The starting design was a 124-residue nanobody against an iron uptake porin from Cylindrospermopsis raciborskii. All structures and binding effects here came from computation rather than measurement. Residues are numbered sequentially along each chain, not by an antibody scheme.

Target: MADSGRNLTGGTGSANAFRPFGDKPAFSADNLGFQFNWKASSRFALSGWFGYTKAHQESGDKNNATIINGALATTLLDLGKKGNIGGFVIGVPPKAISNTIANRQDNSTSLHLEAFYTHRINNNVSITPAIYVIDNPDHKSSNGAIWVGSVRTGITF

Starting design: QVQLQESGGGLEQAGDSLRLSCAASGLDFDRSSFGWFRQAPGKEREFVAYIRYSSGITYYTNSVKGRFTISRDNAKNTVYLQMNSLKPEDTAVYYCARGRLLAPPQVPPLYDYWGQGTQVTVSS

Co-folded model of the target and the binder:
Amino acid sequence: MADSGRNLTGGTGSANAFRPFGDKPAFSADNLGFQFNWKASSRFALSGWFGYTKAHQESGDKNNATIINGALATTLLDLGKKGNIGGFVIGVPPKAISNTIANRQDNSTSLHLEAFYTHRINNNVSITPAIYVIDNPDHKSSNGAIWVGSVRTGITF
Amino acid sequence: QVQLQESGGGLEQAGDSLRLSCAASGLDFDRSSFGWFRQAPGKEREFVAYIRYSSGITYYTNSVKGRFTISRDNAKNTVYLQMNSLKPEDTAVYYCARGRLLAPPQVPPLYDYWGQGTQVTVSS
């Protein structure tokens, strides 16, 4: 339970990506990332990001791990009605692609797919239904897909 | 129960500095990304700054680059926004928000938990 990628209130990714050397050893990390945000037109925006992490165990054995992640999101402005926004996300949650510790790498790939639509009821109130699926949660093909539906209400004054 | 609590807002003069805090509870902080958004009266909520889970990769809207710095303290489950060289146009209610899957910096519907907001007022 504690290491499951099925924690709906937590972050995403696997325990191998967050604790590559277990719970106790000190480690350091070198991080490299790229992000872009591009409003290609008055109706369409595209954003994406990619992250690469080299983790180094600092106590005990001198192990190393490599973690990647990334996502691409589209936003459709004024979709169906002025002020309404739709969007789609595809992404890979943090994945440990290598580790010098045996059995602490992710051998399959999780996929996050999400669609959402914000409907403005008026200038102060909006409602955003969304649905997403995580295929191969925790980067394990033996895990069944997780499907989540949600509705959020936004209120501004 | 997930909560985000902003604090540290106040009245400042142009050129001053202010640090906002966002204390998070009821979520896996280390596996979460966070954003700061702001809303001035009569305007749409706009993106300010973003910090990714564990890697610390950050992104800023153009009007605050070089002046604002987002950071996180995983031991205290707290996100910070250091605001330097404040301008009157920075006056707004500032909101902290948590993103699920590497939420894009500028896509508010992908942030699933929001704080109550803290007022920042900058006079000239």
């Amino acid at each position: 339970m504690a290491d499951s990628g099925r924690n709906l209130t937590g972050g995403t990714g696997s325990a191998n990506a967050f604790r590559p050397f277990g719970d106790k050893p000190a480690f350091s990390a070198d991080n490299l990332g790229f992000q872009f945000n591009w409003k290609a037109s008055s109706r369409f925006a595209l954003s994406g990001w990619f992250g690469y992490t080299k983790a180094h165990q600092e106590s005990g054995d001198k192990n190393n791990a490599t973690i990647i992640n990334g996502a691409l999101a589209t936003t459709l402005l004024d979709l169906g009605k002025k002020g309404n926004i739709g969007g789609f996300v595809i992404g890979v949650p943090p994945k440990a692609i290598s580790n010098t510790i045996a059995n602490r790498q992710d051998n399959s790939t999780s996929l996050h797919l999400e669609a959402f639509y914000t409907h403005r009821i008026n200038n102060n109130v909006s409602i955003t239904p969304a649905i997403y699926v995580i295929d191969n949660p925790d980067h394990k093909s033996s895990n069944g897909a997780i499907w989540v539906g949600s509705v959020r209400t936004g209120i501004t004054f | 129960q997930v909560q985000l609590q902003e604090s540290g807002g106040g009245l400042e003069q142009a050129g001053d500095s202010l640090r906002l805090s966002c204390a998070a509870s009821g979520l896996d902080f280390d596996r979460s990304s966070f954003g700061w958004f702001r809303q001035a009266p009569g305007k749409e909520r706009e993106f300010v700054a973003y910090i990714r889970y564990s890697s610390g990769i950050t992104y800023y809207t153009n009007s605050v680059k070089g002046r604002f710095t987002i950071s996180r303290d995983n031991a205290k489950n707290t996100v910070y926004l250091q605001m330097n060289s404040l301008k009157p146009e920075d006056t707004a209610v500032y909101y902290c928000a948590r993103g699920r899957l590497l939420a894009p910096p500028q896509v508010p519907p992908l942030y699933d938990y929001w704080g109550q907001g803290t007022q920042v007022t900058v006079s000239s």

The nanobody lay across the target's strands. In CDR3, L101 packed against target T12 and P93, L102 against target W49, and V107, P109 and L110 against target F116, while R100 formed a salt bridge with target E114. CDR2 reached target F18, N31, Q35, W49, N69 and P94, and R31 in CDR1 also met target F18. This design was the first baseline, the best so far against which a candidate was judged.

The first candidate combined R52D, Y53R and S55G in CDR2 and was predicted to be harmless, leaving the baseline unchanged. R52 had packed on target W49 and, like Y53, hydrogen-bonded to target N69. D52 and G55 made no steady contact, and R53 kept only target F18. The pose shifted, bringing binder Y50 and Y59 onto target W49, which may have offset the losses.

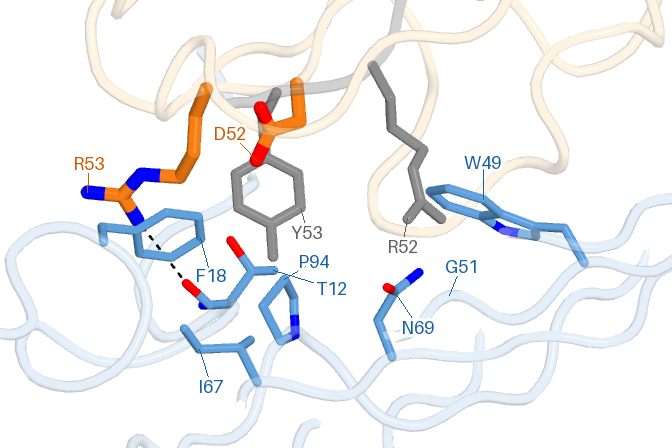
Y53R and R52D near target F18, W49, N69 and P94, with old side chains gray, new ones orange and target residues blue. Throughout, dashed lines are the polar contacts of just the one model drawn; the text counts only contacts that most of the models share.

L101Y, L110I and Y111R, all in CDR3, had a strongly negative predicted effect. L101 had rested on target T12 and P93, L110 on target V89, E114 and F116, and Y111 had grazed target R152. The candidate could not be placed with confidence, and no single substitution could be blamed.

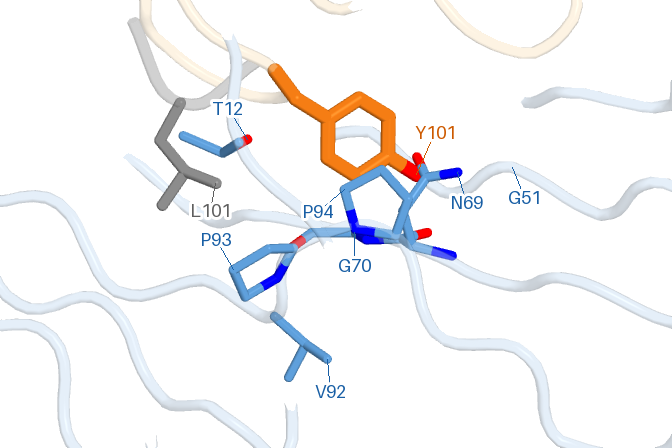
L101Y, overlaid on the baseline pose, near target T12, P93 and P94.

P104R, alone in CDR3, was expected to reduce affinity sharply. The proline had lightly touched target S47, W49 and A73, and with arginine no reliable pose emerged. A long, charged side chain probably suited this largely nonpolar patch poorly.

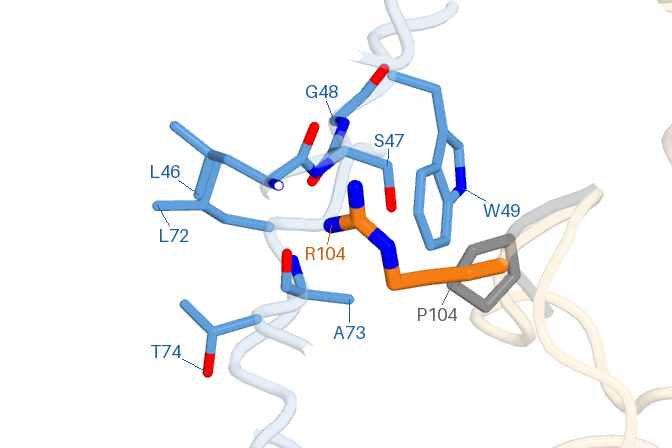
P104R, overlaid on the baseline pose, near target S47, W49 and A73.

Combining Y50G in CDR2 with P104R and Y111V was predicted to be harmful. Y50 had only brushed target Q35, and Y111 target R152. The pose was again uncertain, as with P104R alone, so little could be learned about either tyrosine.

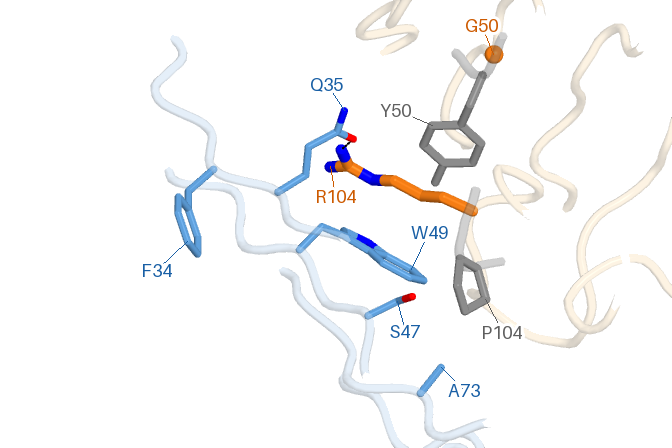
P104R and Y50G near target Q35, S47, W49 and A73.

For Y59H in CDR2, the predicted effect was neutral. Histidine packed on target Q35 as tyrosine had, suggesting that either ring could serve. The baseline kept Y59.

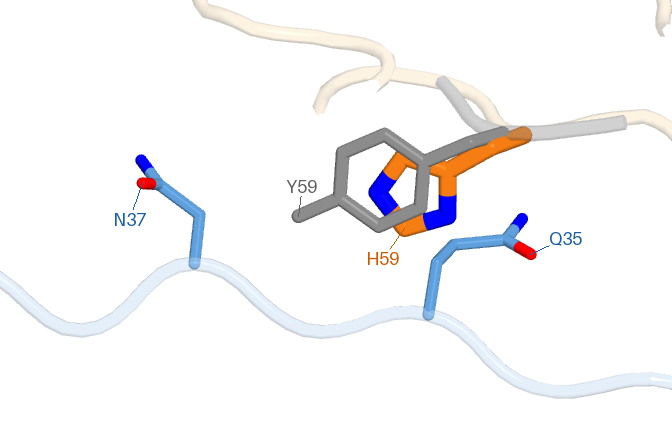
Y59H near target Q35 and N37.

R31E in CDR1 was predicted to be harmless. Arginine had packed on target F18 and hydrogen-bonded to the backbone of target G13, close to the like charge of target R19. Glutamate kept the F18 contact and bonded to the backbone of target G11 instead. Charge seemed to matter little here, and the substitution was not retained.

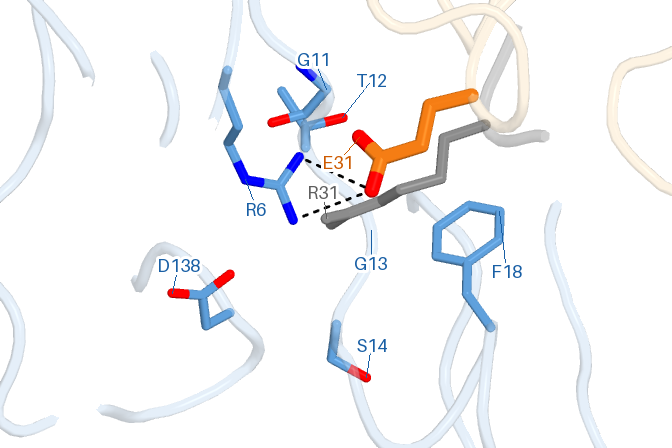
R31E near target G11, G13 and F18.

R31K, I57N in CDR2 and P104I were together expected to enhance affinity. K31 kept target F18 but lost the bond to G13 and the proximity to R19, while N57, like the isoleucine before it, barely met the target. I104 packed across target S47, G48, W49, A71, L72 and A73, a patch that proline had only skimmed. A backbone hydrogen bond to target W49 also passed from binder L102 to A103. The fuller hydrophobic packing was a plausible cause, though it was not tested alone. All three substitutions entered the baseline.

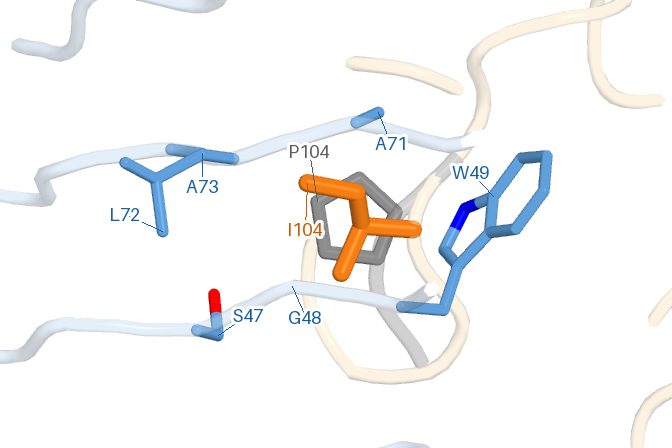
P104I near target S47, G48, W49, A71, L72 and A73.

The predicted effect of S55T, together with R98N and V107F in CDR3, was positive. V107 had packed only on target F116, whereas the larger aromatic ring also reached target S47 and A73. T55 traded a faint contact with target N31 for packing on target F27 and A29, and N98 gave up a slight touch on target T9. The pose shifted, with binder Y59 hydrogen-bonding to target Q35 and Q106 packing on it. Binder E44 lost its salt bridge to target R120, and R52 and A103 lost their contacts with target W49. Added packing may have outweighed these losses, but credit belonged to the set, which was carried forward.

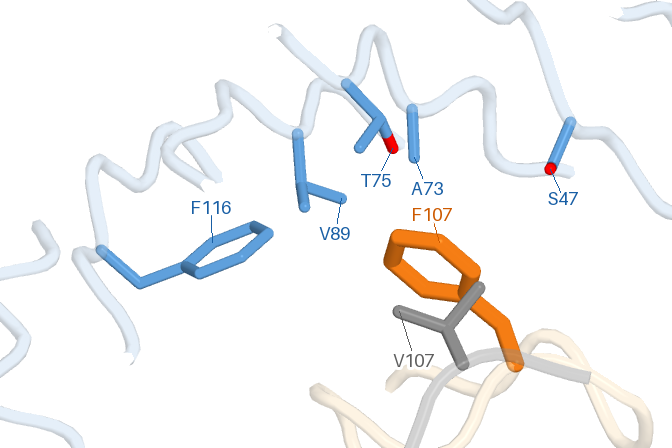
V107F near target S47, A73 and F116.

L101R was predicted to be harmful. In this baseline the leucine lay loosely against target L8, T9, G13, P93 and P94, while arginine only brushed target G11 and T12. Even loose nonpolar contact beside the prolines appeared preferable to a charged group.

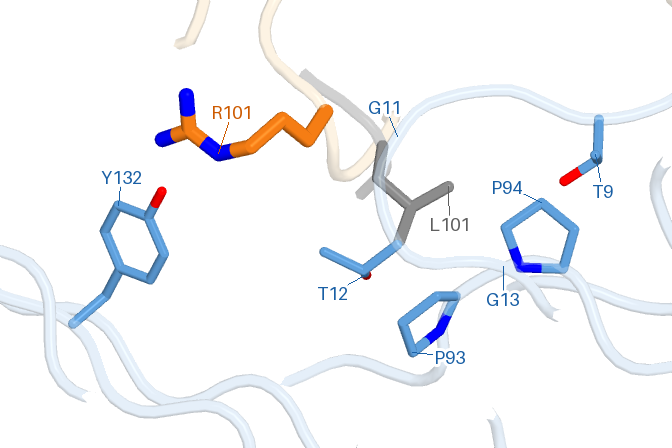
L101R near target T9, G11, T12, G13, P93 and P94.

K31R, N98R and L101R were expected to reduce affinity greatly. K31 had packed on target F18 and N98 had made no steady contact, but the candidate had no dependable pose for comparison. Both restored arginines had been present at the start, making L101R a suspect, although its predicted harm alone was smaller.

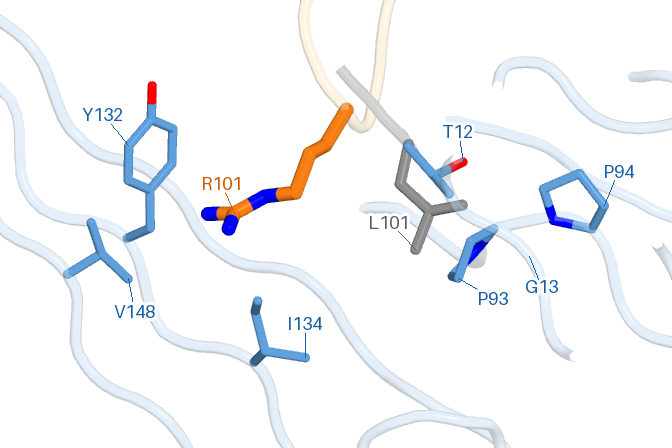
L101R near target T12, G13, P93, P94 and Y132.

With N98R, L101R and P109E, the predicted effect was strongly negative, and the placement was unresolved. P109 had packed on target F116. Glutamate would put a charge against that ring and loosen the loop, but its role could not be separated from that of the arginines.

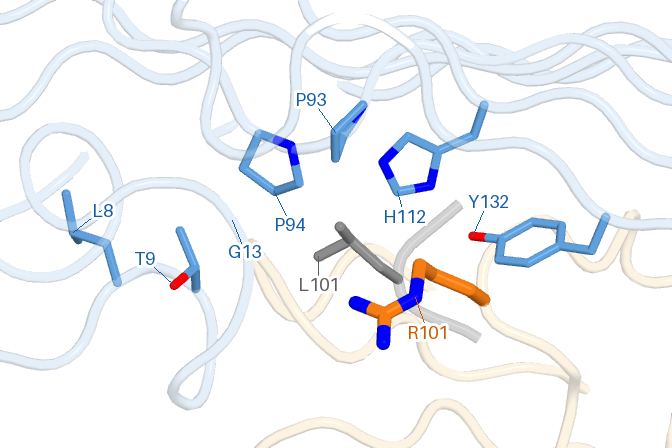
L101R near target L8, T9, G13, P93 and P94.

S54L in CDR2, with L101Y and Y111T, was predicted to be very harmful. S54 had packed on target F18, L101 had lain near target P93 and P94, and the backbone of Y111 had hydrogen-bonded to target R152. No confident pose remained. As in the earlier L101Y candidate, position 111 had also changed, so the cause stayed open.

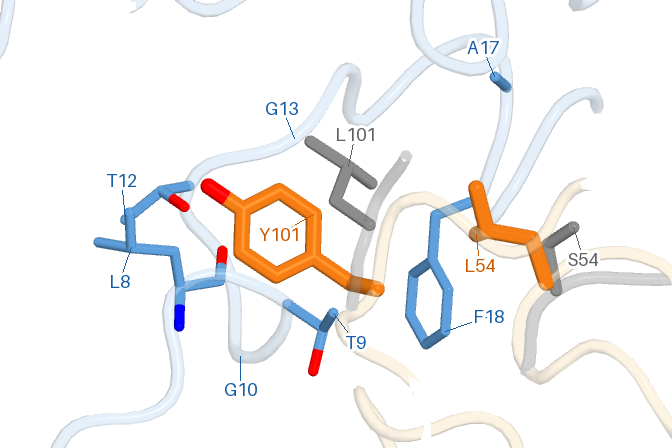
L101Y and S54L, overlaid on the baseline pose, near target T12, G13 and F18.

Y53L alone was predicted to be helpful and joined the baseline. The tyrosine had packed on target F18, yet leucine made no steady contact. Binder Y59 gained packing on target G33 but lost its hydrogen bond to target Q35, R52 lost its bond to target N69, and T55 left target F27. These contacts did not explain the gain.

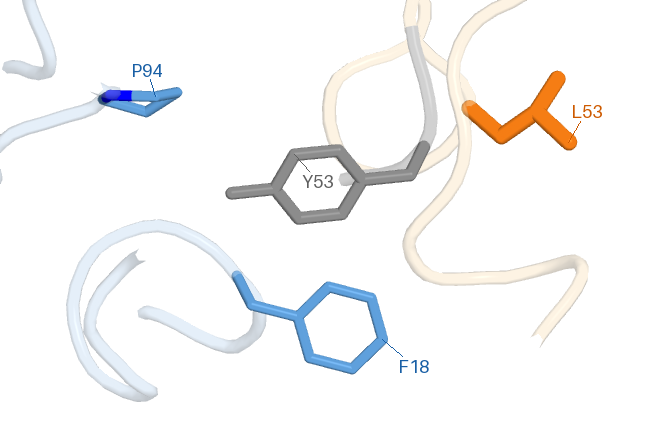
Y53L near target F18 and P94.

R52N, L102F and F107I together had a large negative predicted effect. L102 had nestled against target A71, G91, V92 and H112, whereas phenylalanine kept only H112. I107 merely grazed target S47, A73 and F116, where F107 had packed, and N52 met target W49 instead of P94. The pose shifted, and binder N57 and Y59 lost target N31 and G33, respectively. Poorer hydrophobic fit in CDR3 was a likely contributor, though no substitution was isolated.

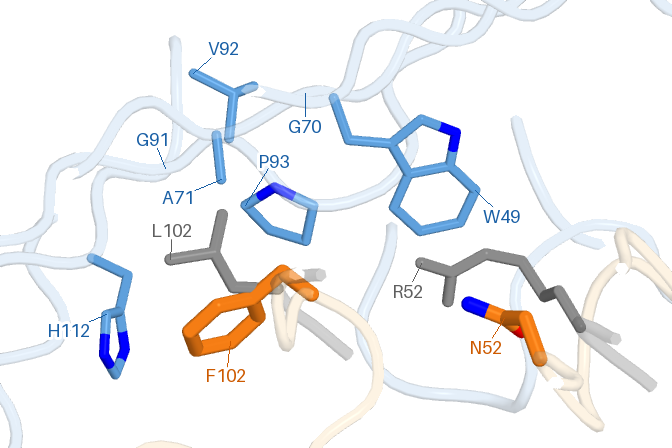
L102F and R52N near target W49, A71, G91, V92 and H112.

Y111Q was expected to reduce affinity severely. The tyrosine had only just touched target R152, yet replacing it left no trustworthy pose. So slight a contact could not account for this. The ring may have supported the shape of CDR3, which would fit the poor predictions for every candidate lacking it.

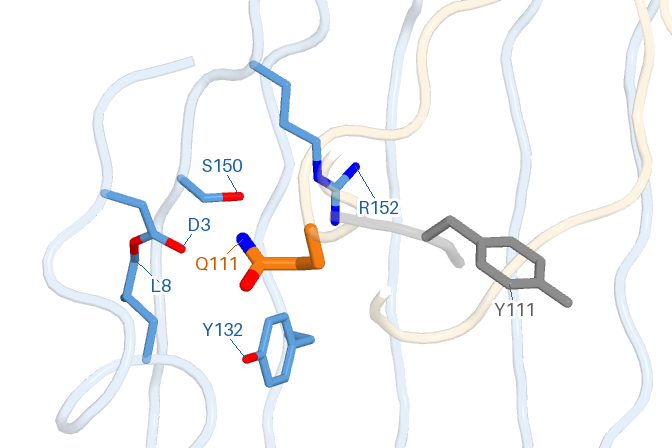
Y111Q, overlaid on the baseline pose, near target L8, Y132 and R152.

N57Y was predicted to be harmless but not helpful, and was not kept. Asparagine had packed on target N31. Tyrosine added target G33 and W49 and a hydrogen bond to target Q35. As the pose shifted, binder Y50 gained target W49 and R52 regained its bond to target N69, but Y59 lost target G33 and W49, and I104 lost target A73. The new ring seemed largely to take over its neighbor's contacts.

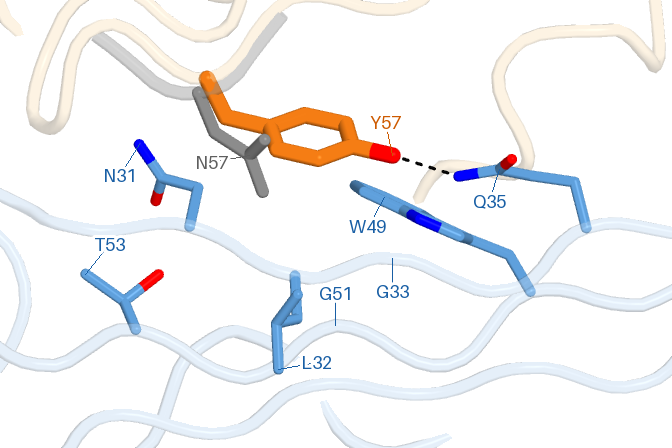
N57Y near target N31, G33, Q35 and W49.

The best design overall was the Y53L candidate, carrying R31K, Y53L, S55T, I57N, R98N, P104I and V107F. It was predicted to bind far better than the start, with moderate confidence in its interface.

Final design: QVQLQESGGGLEQAGDSLRLSCAASGLDFDKSSFGWFRQAPGKEREFVAYIRLSTGNTYYTNSVKGRFTISRDNAKNTVYLQMNSLKPEDTAVYYCANGRLLAIPQFPPLYDYWGQGTQVTVSS

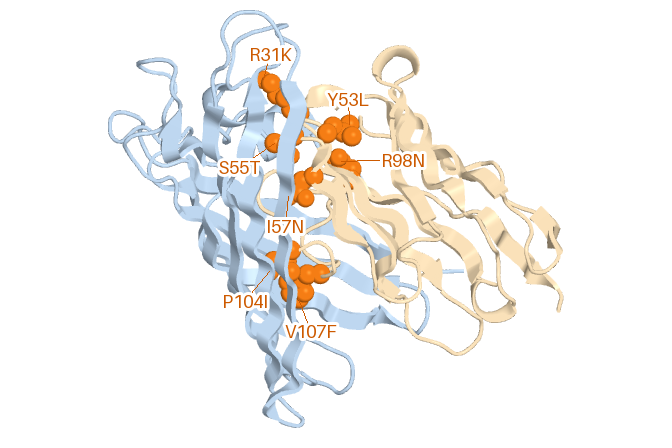
The final complex, with the target pale blue, the binder pale orange and side chains that differ from the start as orange spheres.

The predictions favored a CDR3 that laid well-fitted hydrophobic side chains across the target's strands. That meant isoleucine at 104 over target S47 to W49 and A71 to A73, phenylalanine at 107 against target S47, A73 and F116, and leucine at 102 against target A71, G91, V92 and H112, although these preferences came from combined substitutions. Leucine was favored at 101, beside target P93 and P94, and tyrosine at 111 despite its slight contact. Binder P109 and L110 covered target F116 and V89. Polar contacts completed the modelled interface, with binder R100 and D112 forming salt bridges to target E114 and R152, and Q106 hydrogen-bonding along target Q35 to N37. CDR1 and CDR2 were more permissive, with leucine preferred to tyrosine at 53. The predictions argued most clearly against arginine at 101 or 104 and against replacing Y111.